# Nanobody mutations against Butyricicoccus YjcQ

Target, the YjcQ protein from Butyricicoccus (possibly a single domain of it): MKLNTDLFRNVLLFLEAQSYYVSNCDGEIESMPVWFGKISEHFPNNDQAEVFYALKNLEQAGYINLTSCAADNAVSRCYVNCITFRGHEFIASVRNDDRWSGIKKALPAIRDYSIQAINAVAQGMTSAAITAYLQRNP

Starting nanobody, numbered sequentially along the chain: EVQLVESGGGLVQPGGSLRLSCVGSGRGVKYEYQGWYRQAPGQEPEFLARITDYGITSYADSVKGRFTISRDLAKSTVYLQMDYLKPEDTAVYYCNAKIKADGKKAWGQGTQVTVSS

Backbone model:
């Protein structure tokens, strides 16, 4: 199954919008999970298998902390605990739709749709954009 | 891996009562604490009640006197008795627990409670 790059990005953005921390009356802090069912409901035009694949790739990238079970019961036991520091760095790089469109155009040119390629292009575009801005506005 | 499953939610009239259950799947699992939370549509989640391994209970001010947390250790079950329910109590109710053996936390998927006139 090919990684759907738009889904990969958009699931992570959705998780950021759903991240909550709750204090109990004794000052302990709980991280509210985001269950696979809630994520899948937000993306009704994508198959559940495709959403699950995106979550596994986000976990493999080190962008989320994911609790999942064996594939035969993954839907009932899969949830996201939090976004990692690396996940937040990636969000900052890809949140803007124009930059995301540019990243997507670069992936076919290098014939590499891996998570490492997405991250490398995002980092390169961020650096190049800053350099271009500074050169235009000395 | 400990799984938690909530049940007992449903539709109830204002002033009514419901008892929620949270069943743990692990054999002989001991918990440091267990608790209940809720989240209404478009709102941040809210702490409701907690019970510790020593049986000490704590409640949010919003539900104190109306809600009671209890447990049956033999059945690995935690209960939330909800009395004098109000439309404002409409939410998805979640249980959680902290496992004593490894300090990891488990959450249920939630059960819907709807209080409507």
């Amino acid at each position: 199954m090919k990684l759907n790059t738009d889904l990969f990005r958009n699931v992570l953005l959705f998780l950021e919008a759903q991240s909550y921390y709750v204090s109990n009356c004794d000052g302990e802090i709980e991280s509210m999970p985001v269950w696979f069912g809630k994520i899948s409901e937000h993306f009704p035009n994508n198959d559940q298998a495709e959403v699950f694949y995106a979550l596994k790739n986000l976990e493999q990238a080190g962008y989320i902390n994911l609790t999942s079970c064996a594939a035969d019961n993954a839907v009932s036991r899969c949830y996201v605990n939090c976004i990692t520091f690396r996940g937040h760095e990636f969000i900052a790089s890809v949140r803007n739709d124009d930059r995301w469109s540019g990243i997507k155009k670069a992936l076919p040119a290098i014939r590499d749709y891996s998570i490492q390629a997405i991250n490398a292009v995002a980092q390169g575009m961020t650096s190049a954009a800053i350099t271009a801005y500074l050169q235009r506005n000395p | 891996e400990v799984q938690l499953v909530e049940s007992g939610g449903g539709l109830v009239q204002p002033g009514g009562s419901l008892r929620l259950s949270c069943v743990g799947s692990g054999r002989g699992v001991k918990y440091e604490y267990q608790g209940w939370y809720r989240q209404a549509p478009g709102q941040e989640p809210e702490f409701l009640a907690r019970i510790t391994d020593y049986g000490i209970t704590s409640y949010a001010d919003s539900v104190k006197g109306r809600f009671t947390i209890s447990r049956d250790l033999a059945k690995s079950t935690v209960y939330l008795q909800m009395d004098y329910l109000k439309p404002e109590d409409t939410a998805v109710y979640y249980c959680n627990a902290k496992i004593k053996a490894d300090g990891k936390k488990a959450w249920g998927q939630g059960t819907q409670v709807t209080v409507s006139s």

All structures and binding changes are computational predictions, not measurements.

## N96D, K105N and A106Y

Carrying these three CDR3 mutations, the binder is predicted to attach less firmly than the starting design. No reliable pose emerges. In the starting design, binder N96 hydrogen-bonds to target E30, while binder K105 forms a salt bridge with it and a hydrogen bond to the target I29 backbone. Removing a positive charge and adding a negative one probably suits this glutamate poorly. The starting design remains the current lead.

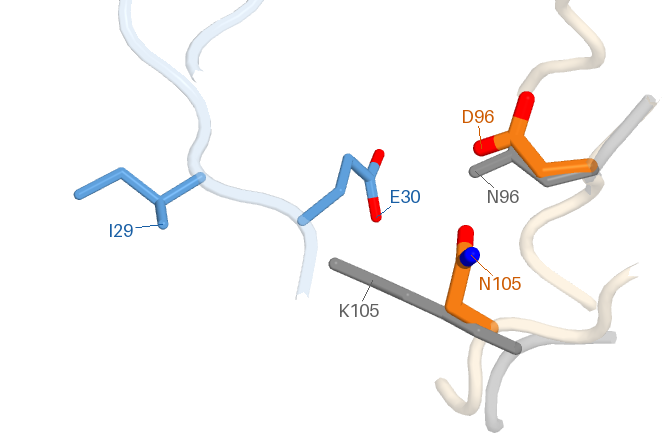
K105N and N96D overlaid on the earlier pose near target I29 and E30, with old side chains in gray, new ones in orange and target residues in blue. Here and below, any dashes link polar atoms that lie close in one sampled model; a bond that most other predictions lack is treated as absent in the text.

## Y33I, R50F and K105E

This variant's predicted binding is far weaker than that of the current lead. Binder Y33 in CDR1 originally packs against target E28 and E30 and hydrogen-bonds to E30, while R50 in CDR2 pairs with target D26. The variant cannot be placed confidently, but isoleucine and phenylalanine offer these carboxylates no polar partner, and E105 would be expected to repel target E30.

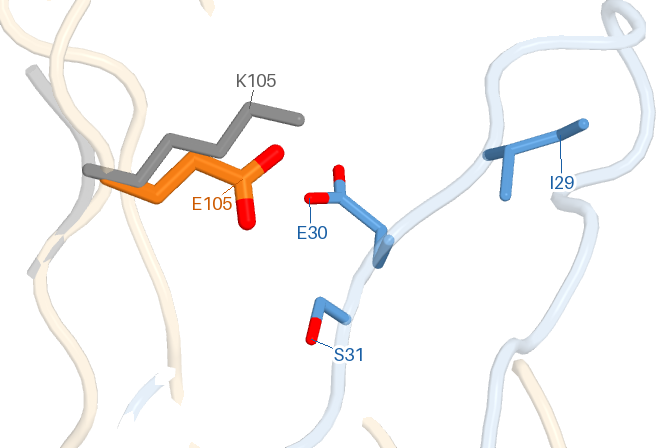
K105E superimposed on the earlier pose, with target I29, E30 and S31.

## Y33R, A101E and K105R

These mutations are likely, relative to the current lead, to be beneficial for binding. Binder R33 and R105 each form salt bridges with both target E28 and E30, and binder K98 now pairs with E28. The hydrogen bonds from binder Y37 and N96 to E30 disappear, and position 101 has no stable contact before or after. The broader charge pairing plausibly outweighs the losses, though no mutation is isolated. All three carry forward into the new lead.

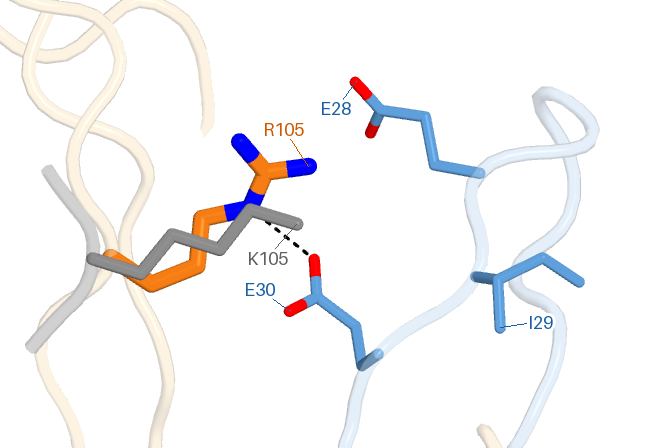
K105R alongside target E28, I29 and E30.

## R50E

The predicted interaction with the target suffers greatly under R50E. Binder R50 rests against target C25 and forms a salt bridge with D26, whereas glutamate puts a like charge beside that loop aspartate. Binder R33 also switches to D26, giving up target E28 and E30. The charge reversal thus appears to disrupt neighboring pairs as well as its own, and R50 stays.

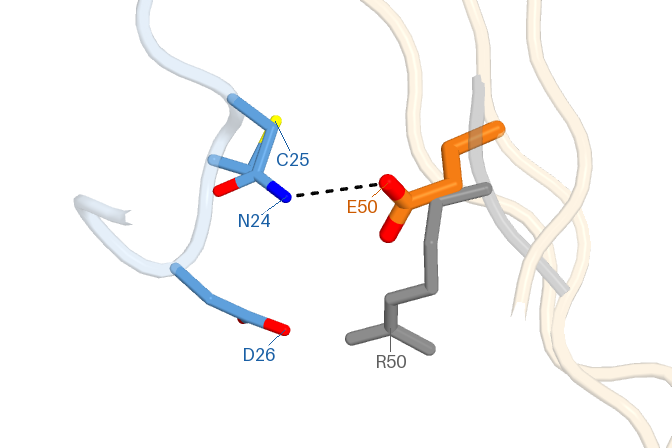
R50E beside target N24, C25 and D26.

## R33T, S58L and R105W

Provided these mutations are present, the binder's hold is expected to loosen sharply. Neither threonine nor tryptophan can reproduce the salt bridges from binder R33 and R105 to target E28 and E30. In CDR2, leucine adds bulk where S58 sits against target C25. Without a dependable pose, the loss of charge is only the likeliest cause.

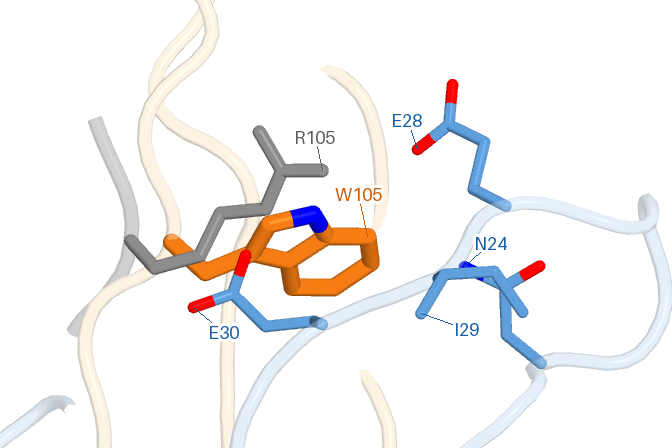
R105W with target N24, E28, I29 and E30.

## E32R, R33D and N96S

With these mutations, the binder is predicted to attach much less firmly. E32R removes a binder carboxylate close to target E28, but R33D installs one in place of the arginine bridging E28 and E30. Binder N96 only grazes E30 beforehand. No credible pose results, and the neighboring arginine apparently cannot make up for the other changes.

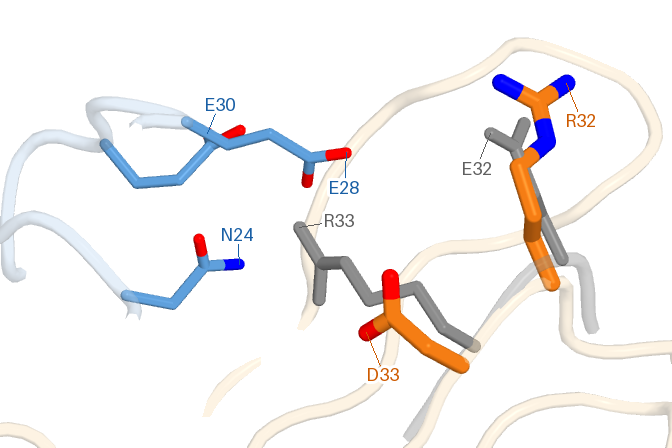
R33D and E32R near target N24, E28 and E30.

## R33Y, E101K and R105K

Modelled binding for this variant is weaker than that of the current lead. Binder positions 33 and 105 revert to their starting residues, while 101 stays out of contact. K105 still bridges target E28 and E30, but Y33 offers only packing and a hydrogen bond to E30. Binder Y37 and N96 regain their hydrogen bonds to E30, which seem a poor exchange for the salt bridges of R33.

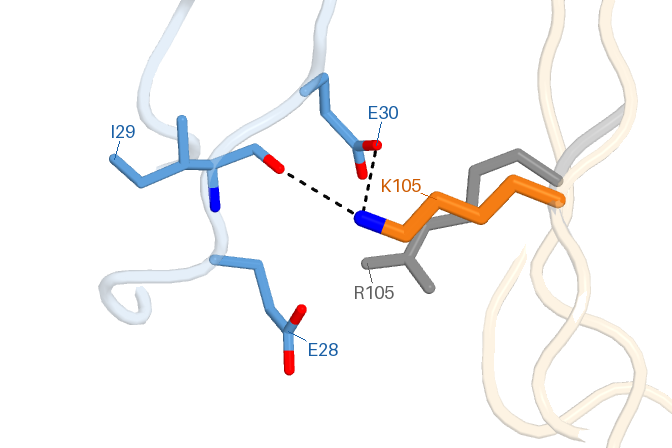
R105K next to target E28, I29 and E30.

## I99L, D102R and A106R

This set of CDR3 mutations is likely to benefit binding. Binder R106 packs against target T67, a strand residue with which alanine had no lasting contact. The adjacent framework W107 gains hydrogen bonds to the target S31 backbone and, through its own backbone, to target Y79. Binder Q3 also meets target C69. Positions 99 and 102 remain off the interface, although D102R may help by making the binder more positive. Credit cannot be divided, and all three mutations join the current lead.

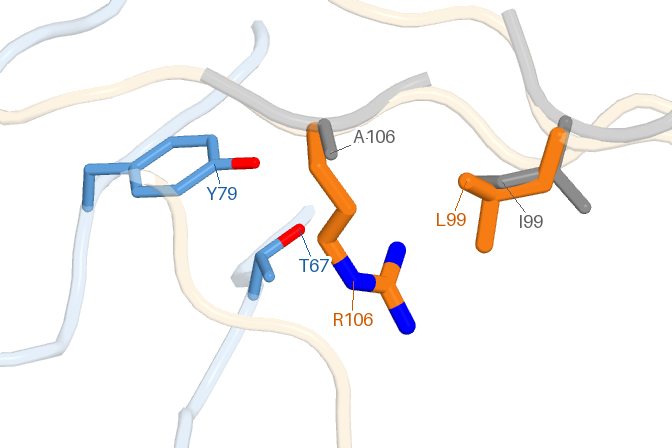
A106R and I99L with target T67 and Y79.

## R50K, R105L and R106W

The interaction between the target and this variant is predicted to suffer severely. Binder K50 keeps the salt bridge to target D26 and adds one to E28, but no longer packs on C25. L105 lies against target E30 without pairing with either glutamate, and W106 trades target T67 for a glancing contact with Y79. Hydrophobic bulk seems an inadequate replacement for these CDR3 arginines.

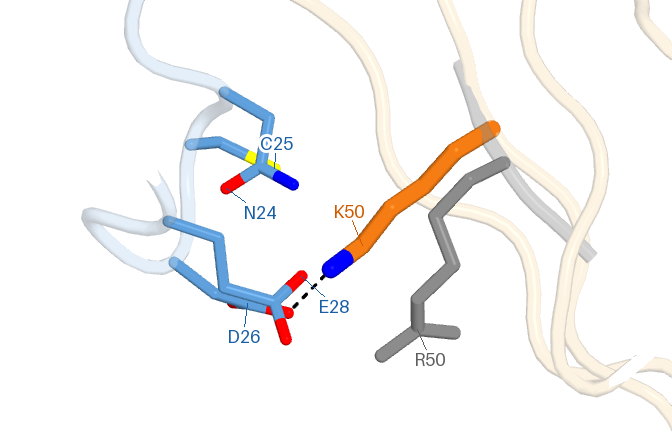
R50K near target N24, C25, D26 and E28.

## R33N, K98D and R105N

With these three in place, the binder's modelled hold loosens drastically. They remove every binder side chain that forms a salt bridge with target E28 or E30, and K98D puts an acid in place of a partner of E28. The pose is unresolved, consistent with an interface that relies on complementary charge.

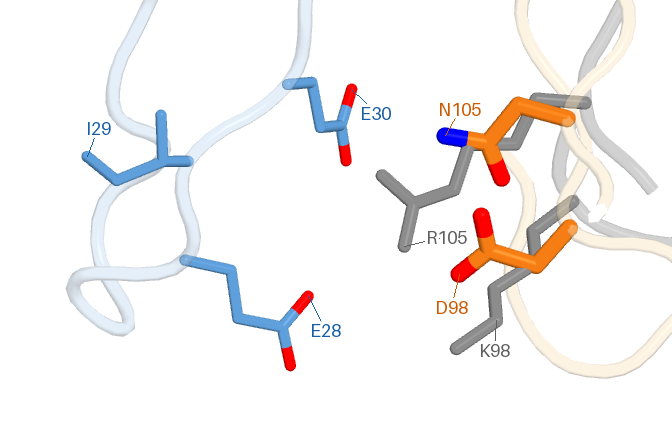
R105N and K98D with target E28, I29 and E30.

## R50Y, K98H and R105N

Carrying these mutations, the binder is expected to attach far less firmly. Binder Y50 packs against and hydrogen-bonds to target D26, while H98 and N105 both hydrogen-bond to target E30. Each replaces a residue that made a salt bridge, suggesting that largely neutral donors serve this acidic patch less well than cations.

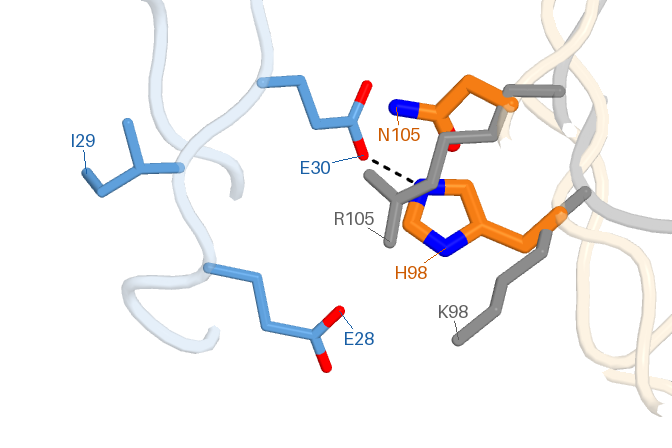
R105N and K98H beside target E28, I29 and E30.

## R50Y, S58L and K98R

Here, predicted binding is much weaker than that of the current lead. K98R preserves the charge that pairs with target E28, but R50Y removes the cation at target D26, and S58L enlarges a side chain touching target C25. The CDR2 changes are the more plausible culprits, though the pose is too uncertain to confirm this.

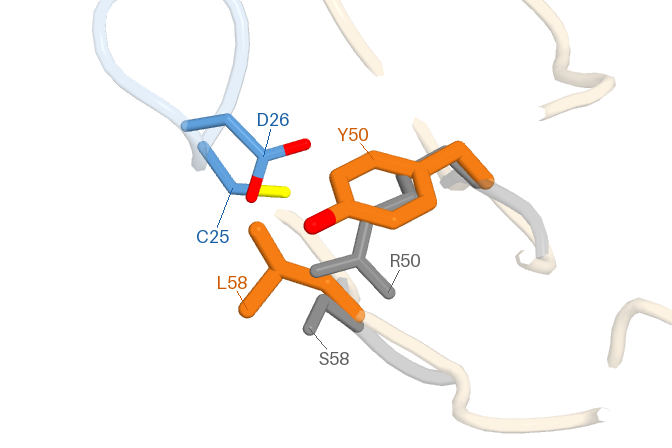
R50Y and S58L laid over the earlier pose at target C25 and D26.

## R105H

R105H is likely to be highly detrimental to binding. Histidine packs against target E30 and hydrogen-bonds to it, but the arginine's salt bridges to E28 and E30 are gone. Binder Y37 also loses its packing on E30, and Y94 its packing on target P33. This single mutation suggests that position 105 needs the charge and reach that a shorter, mostly neutral histidine lacks.

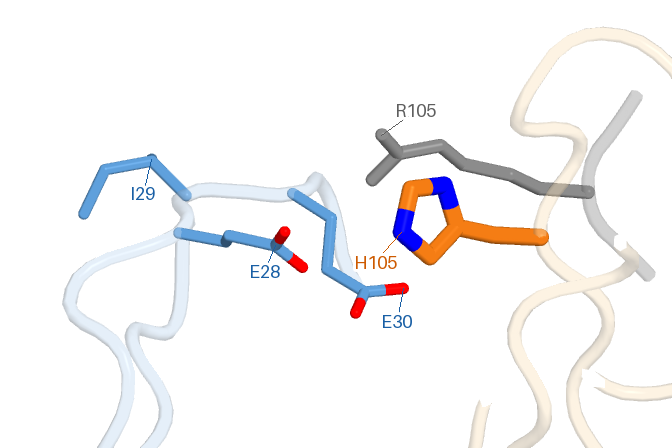
R105H with target E28, I29 and E30.

## Y54S

The predicted interaction with the target benefits from Y54S. Neither tyrosine nor serine at this CDR2 position touches the target consistently, so the contacts do not explain the gain. The mutation is retained in the current lead.

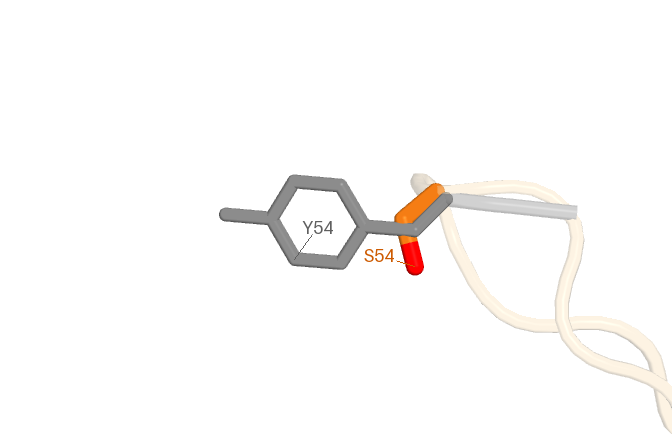
Y54S, with no target residue near enough to be drawn.

## R33K, R105N and R106H

Provided these mutations are present, the binder's hold is predicted to weaken greatly. Binder K33 pairs with target D26 and E28 instead of E28 and E30, and N105 offers E30 only a hydrogen bond. Both arginine salt bridges to E30 are therefore lost, probably at a cost. Binder H106 also leaves target T67 and merely brushes Y79.

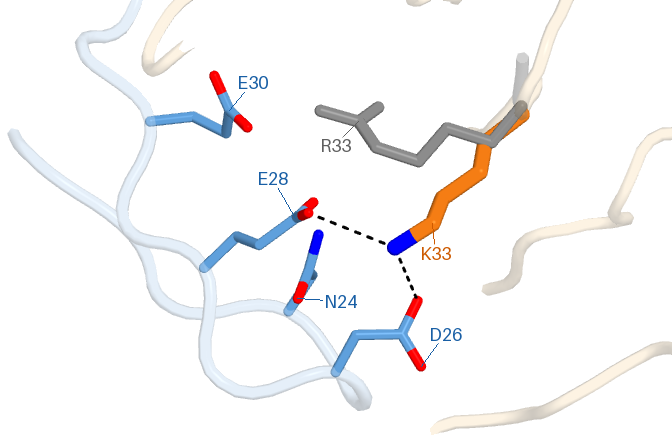
R33K among target N24, D26, E28 and E30.

## R33K, N96T and R106G

With this combination, the binder is expected to attach much less firmly. Binder K33 pairs only with target E28, T96 stays as marginal to E30 as asparagine was, and G106 has no side chain to reach target T67. The pose shifts, and framework E44 and P45 lose their packing on target Y20. Conserving charge is evidently not enough here, perhaps because lysine spans two carboxylates less readily than arginine.

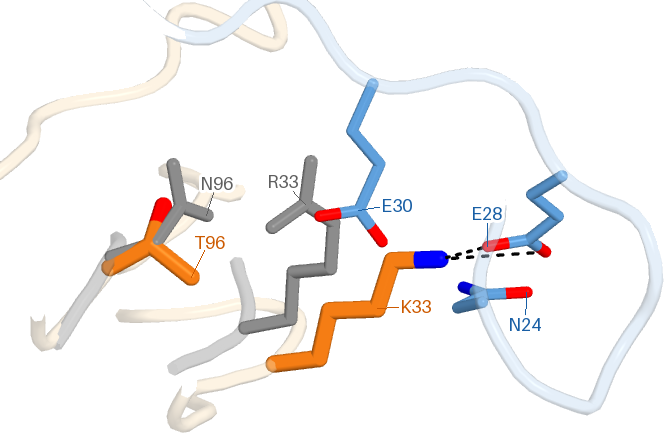
R33K and N96T near target N24, E28 and E30.

## R33A, S58G and N96S

This variant's computed binding falls far below that of the current lead. All three side chains shrink: binder A33 and S96 make no stable contact, and G58 scarcely reaches target C25. Framework Y94 also loses its packing on target M32 and P33. The missing salt bridges from position 33 to target E28 and E30 probably account for much of the decline.

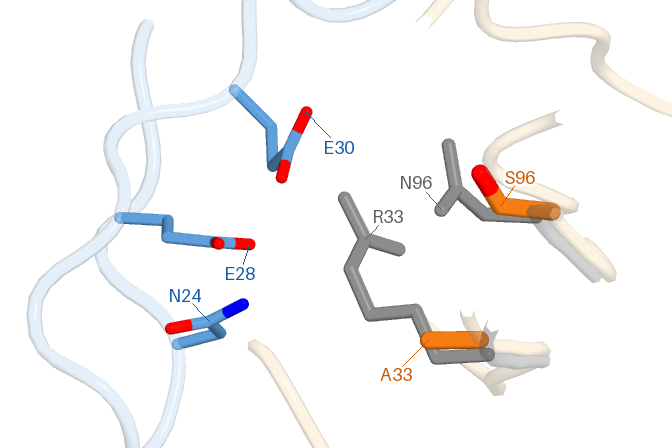
R33A and N96S with target N24, E28 and E30.

## R33D, S58V and R106W

These mutations are likely to be strongly detrimental to binding. R33D reverses the binder charge facing target E28 and E30, S58V adds a branched side chain by target C25, and R106W replaces the arginine resting on target T67. No trustworthy pose is found, so repulsion from D33 remains an inference.

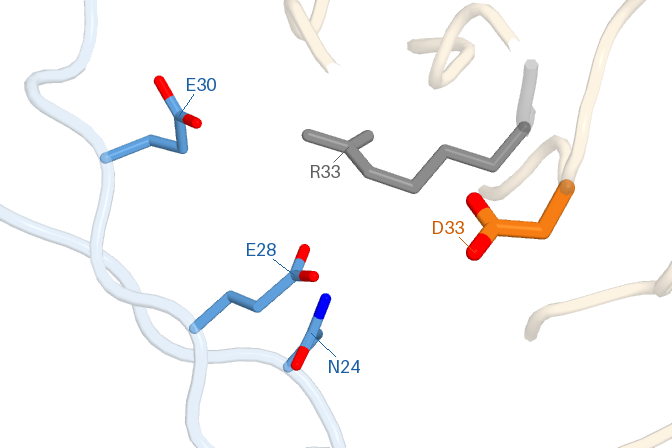
R33D beside target N24, E28 and E30.

## Final design

The best design carries Y33R, Y54S, I99L, A101E, D102R, K105R and A106R. It is predicted to bind far better than the starting nanobody, with moderate confidence in the modelled interface.

Final sequence: EVQLVESGGGLVQPGGSLRLSCVGSGRGVKYERQGWYRQAPGQEPEFLARITDSGITSYADSVKGRFTISRDLAKSTVYLQMDYLKPEDTAVYYCNAKLKERGKRRWGQGTQVTVSS

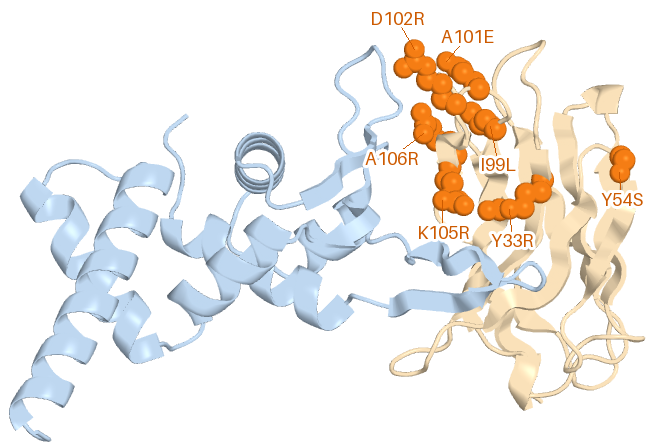
The final complex, with the target in pale blue, the binder in pale orange and side chains that differ from the start as orange spheres.

## What the target wants from a binder

The predictions favor long, positively charged side chains facing target D26, E28 and E30. Binder R50 pairs with D26, R33 and R105 each bridge E28 and E30, and K98 adds a salt bridge to E28. Single mutations show the importance of R50 and R105, while the evidence for R33 and K98 comes from combinations.

The favored design also has arginine at 106 against target T67, serine at 58 against target C25 and, for reasons the contacts leave open, serine at 54. The framework supplies much of the packing, although it was never mutated: binder Y37, P45, F47, Y94 and W107 cover target Y20, V22, N24, C25, M32 and P33, and W107 and G108 hydrogen-bond to the target.

The predictions argue against acidic residues at binder positions 33, 50, 98 and 105, and against neutral replacements there, even those that hydrogen-bond. Lysine for arginine at 33, 50 or 105 also appears only in variants predicted to bind less well than the lead they came from, though always alongside other mutations.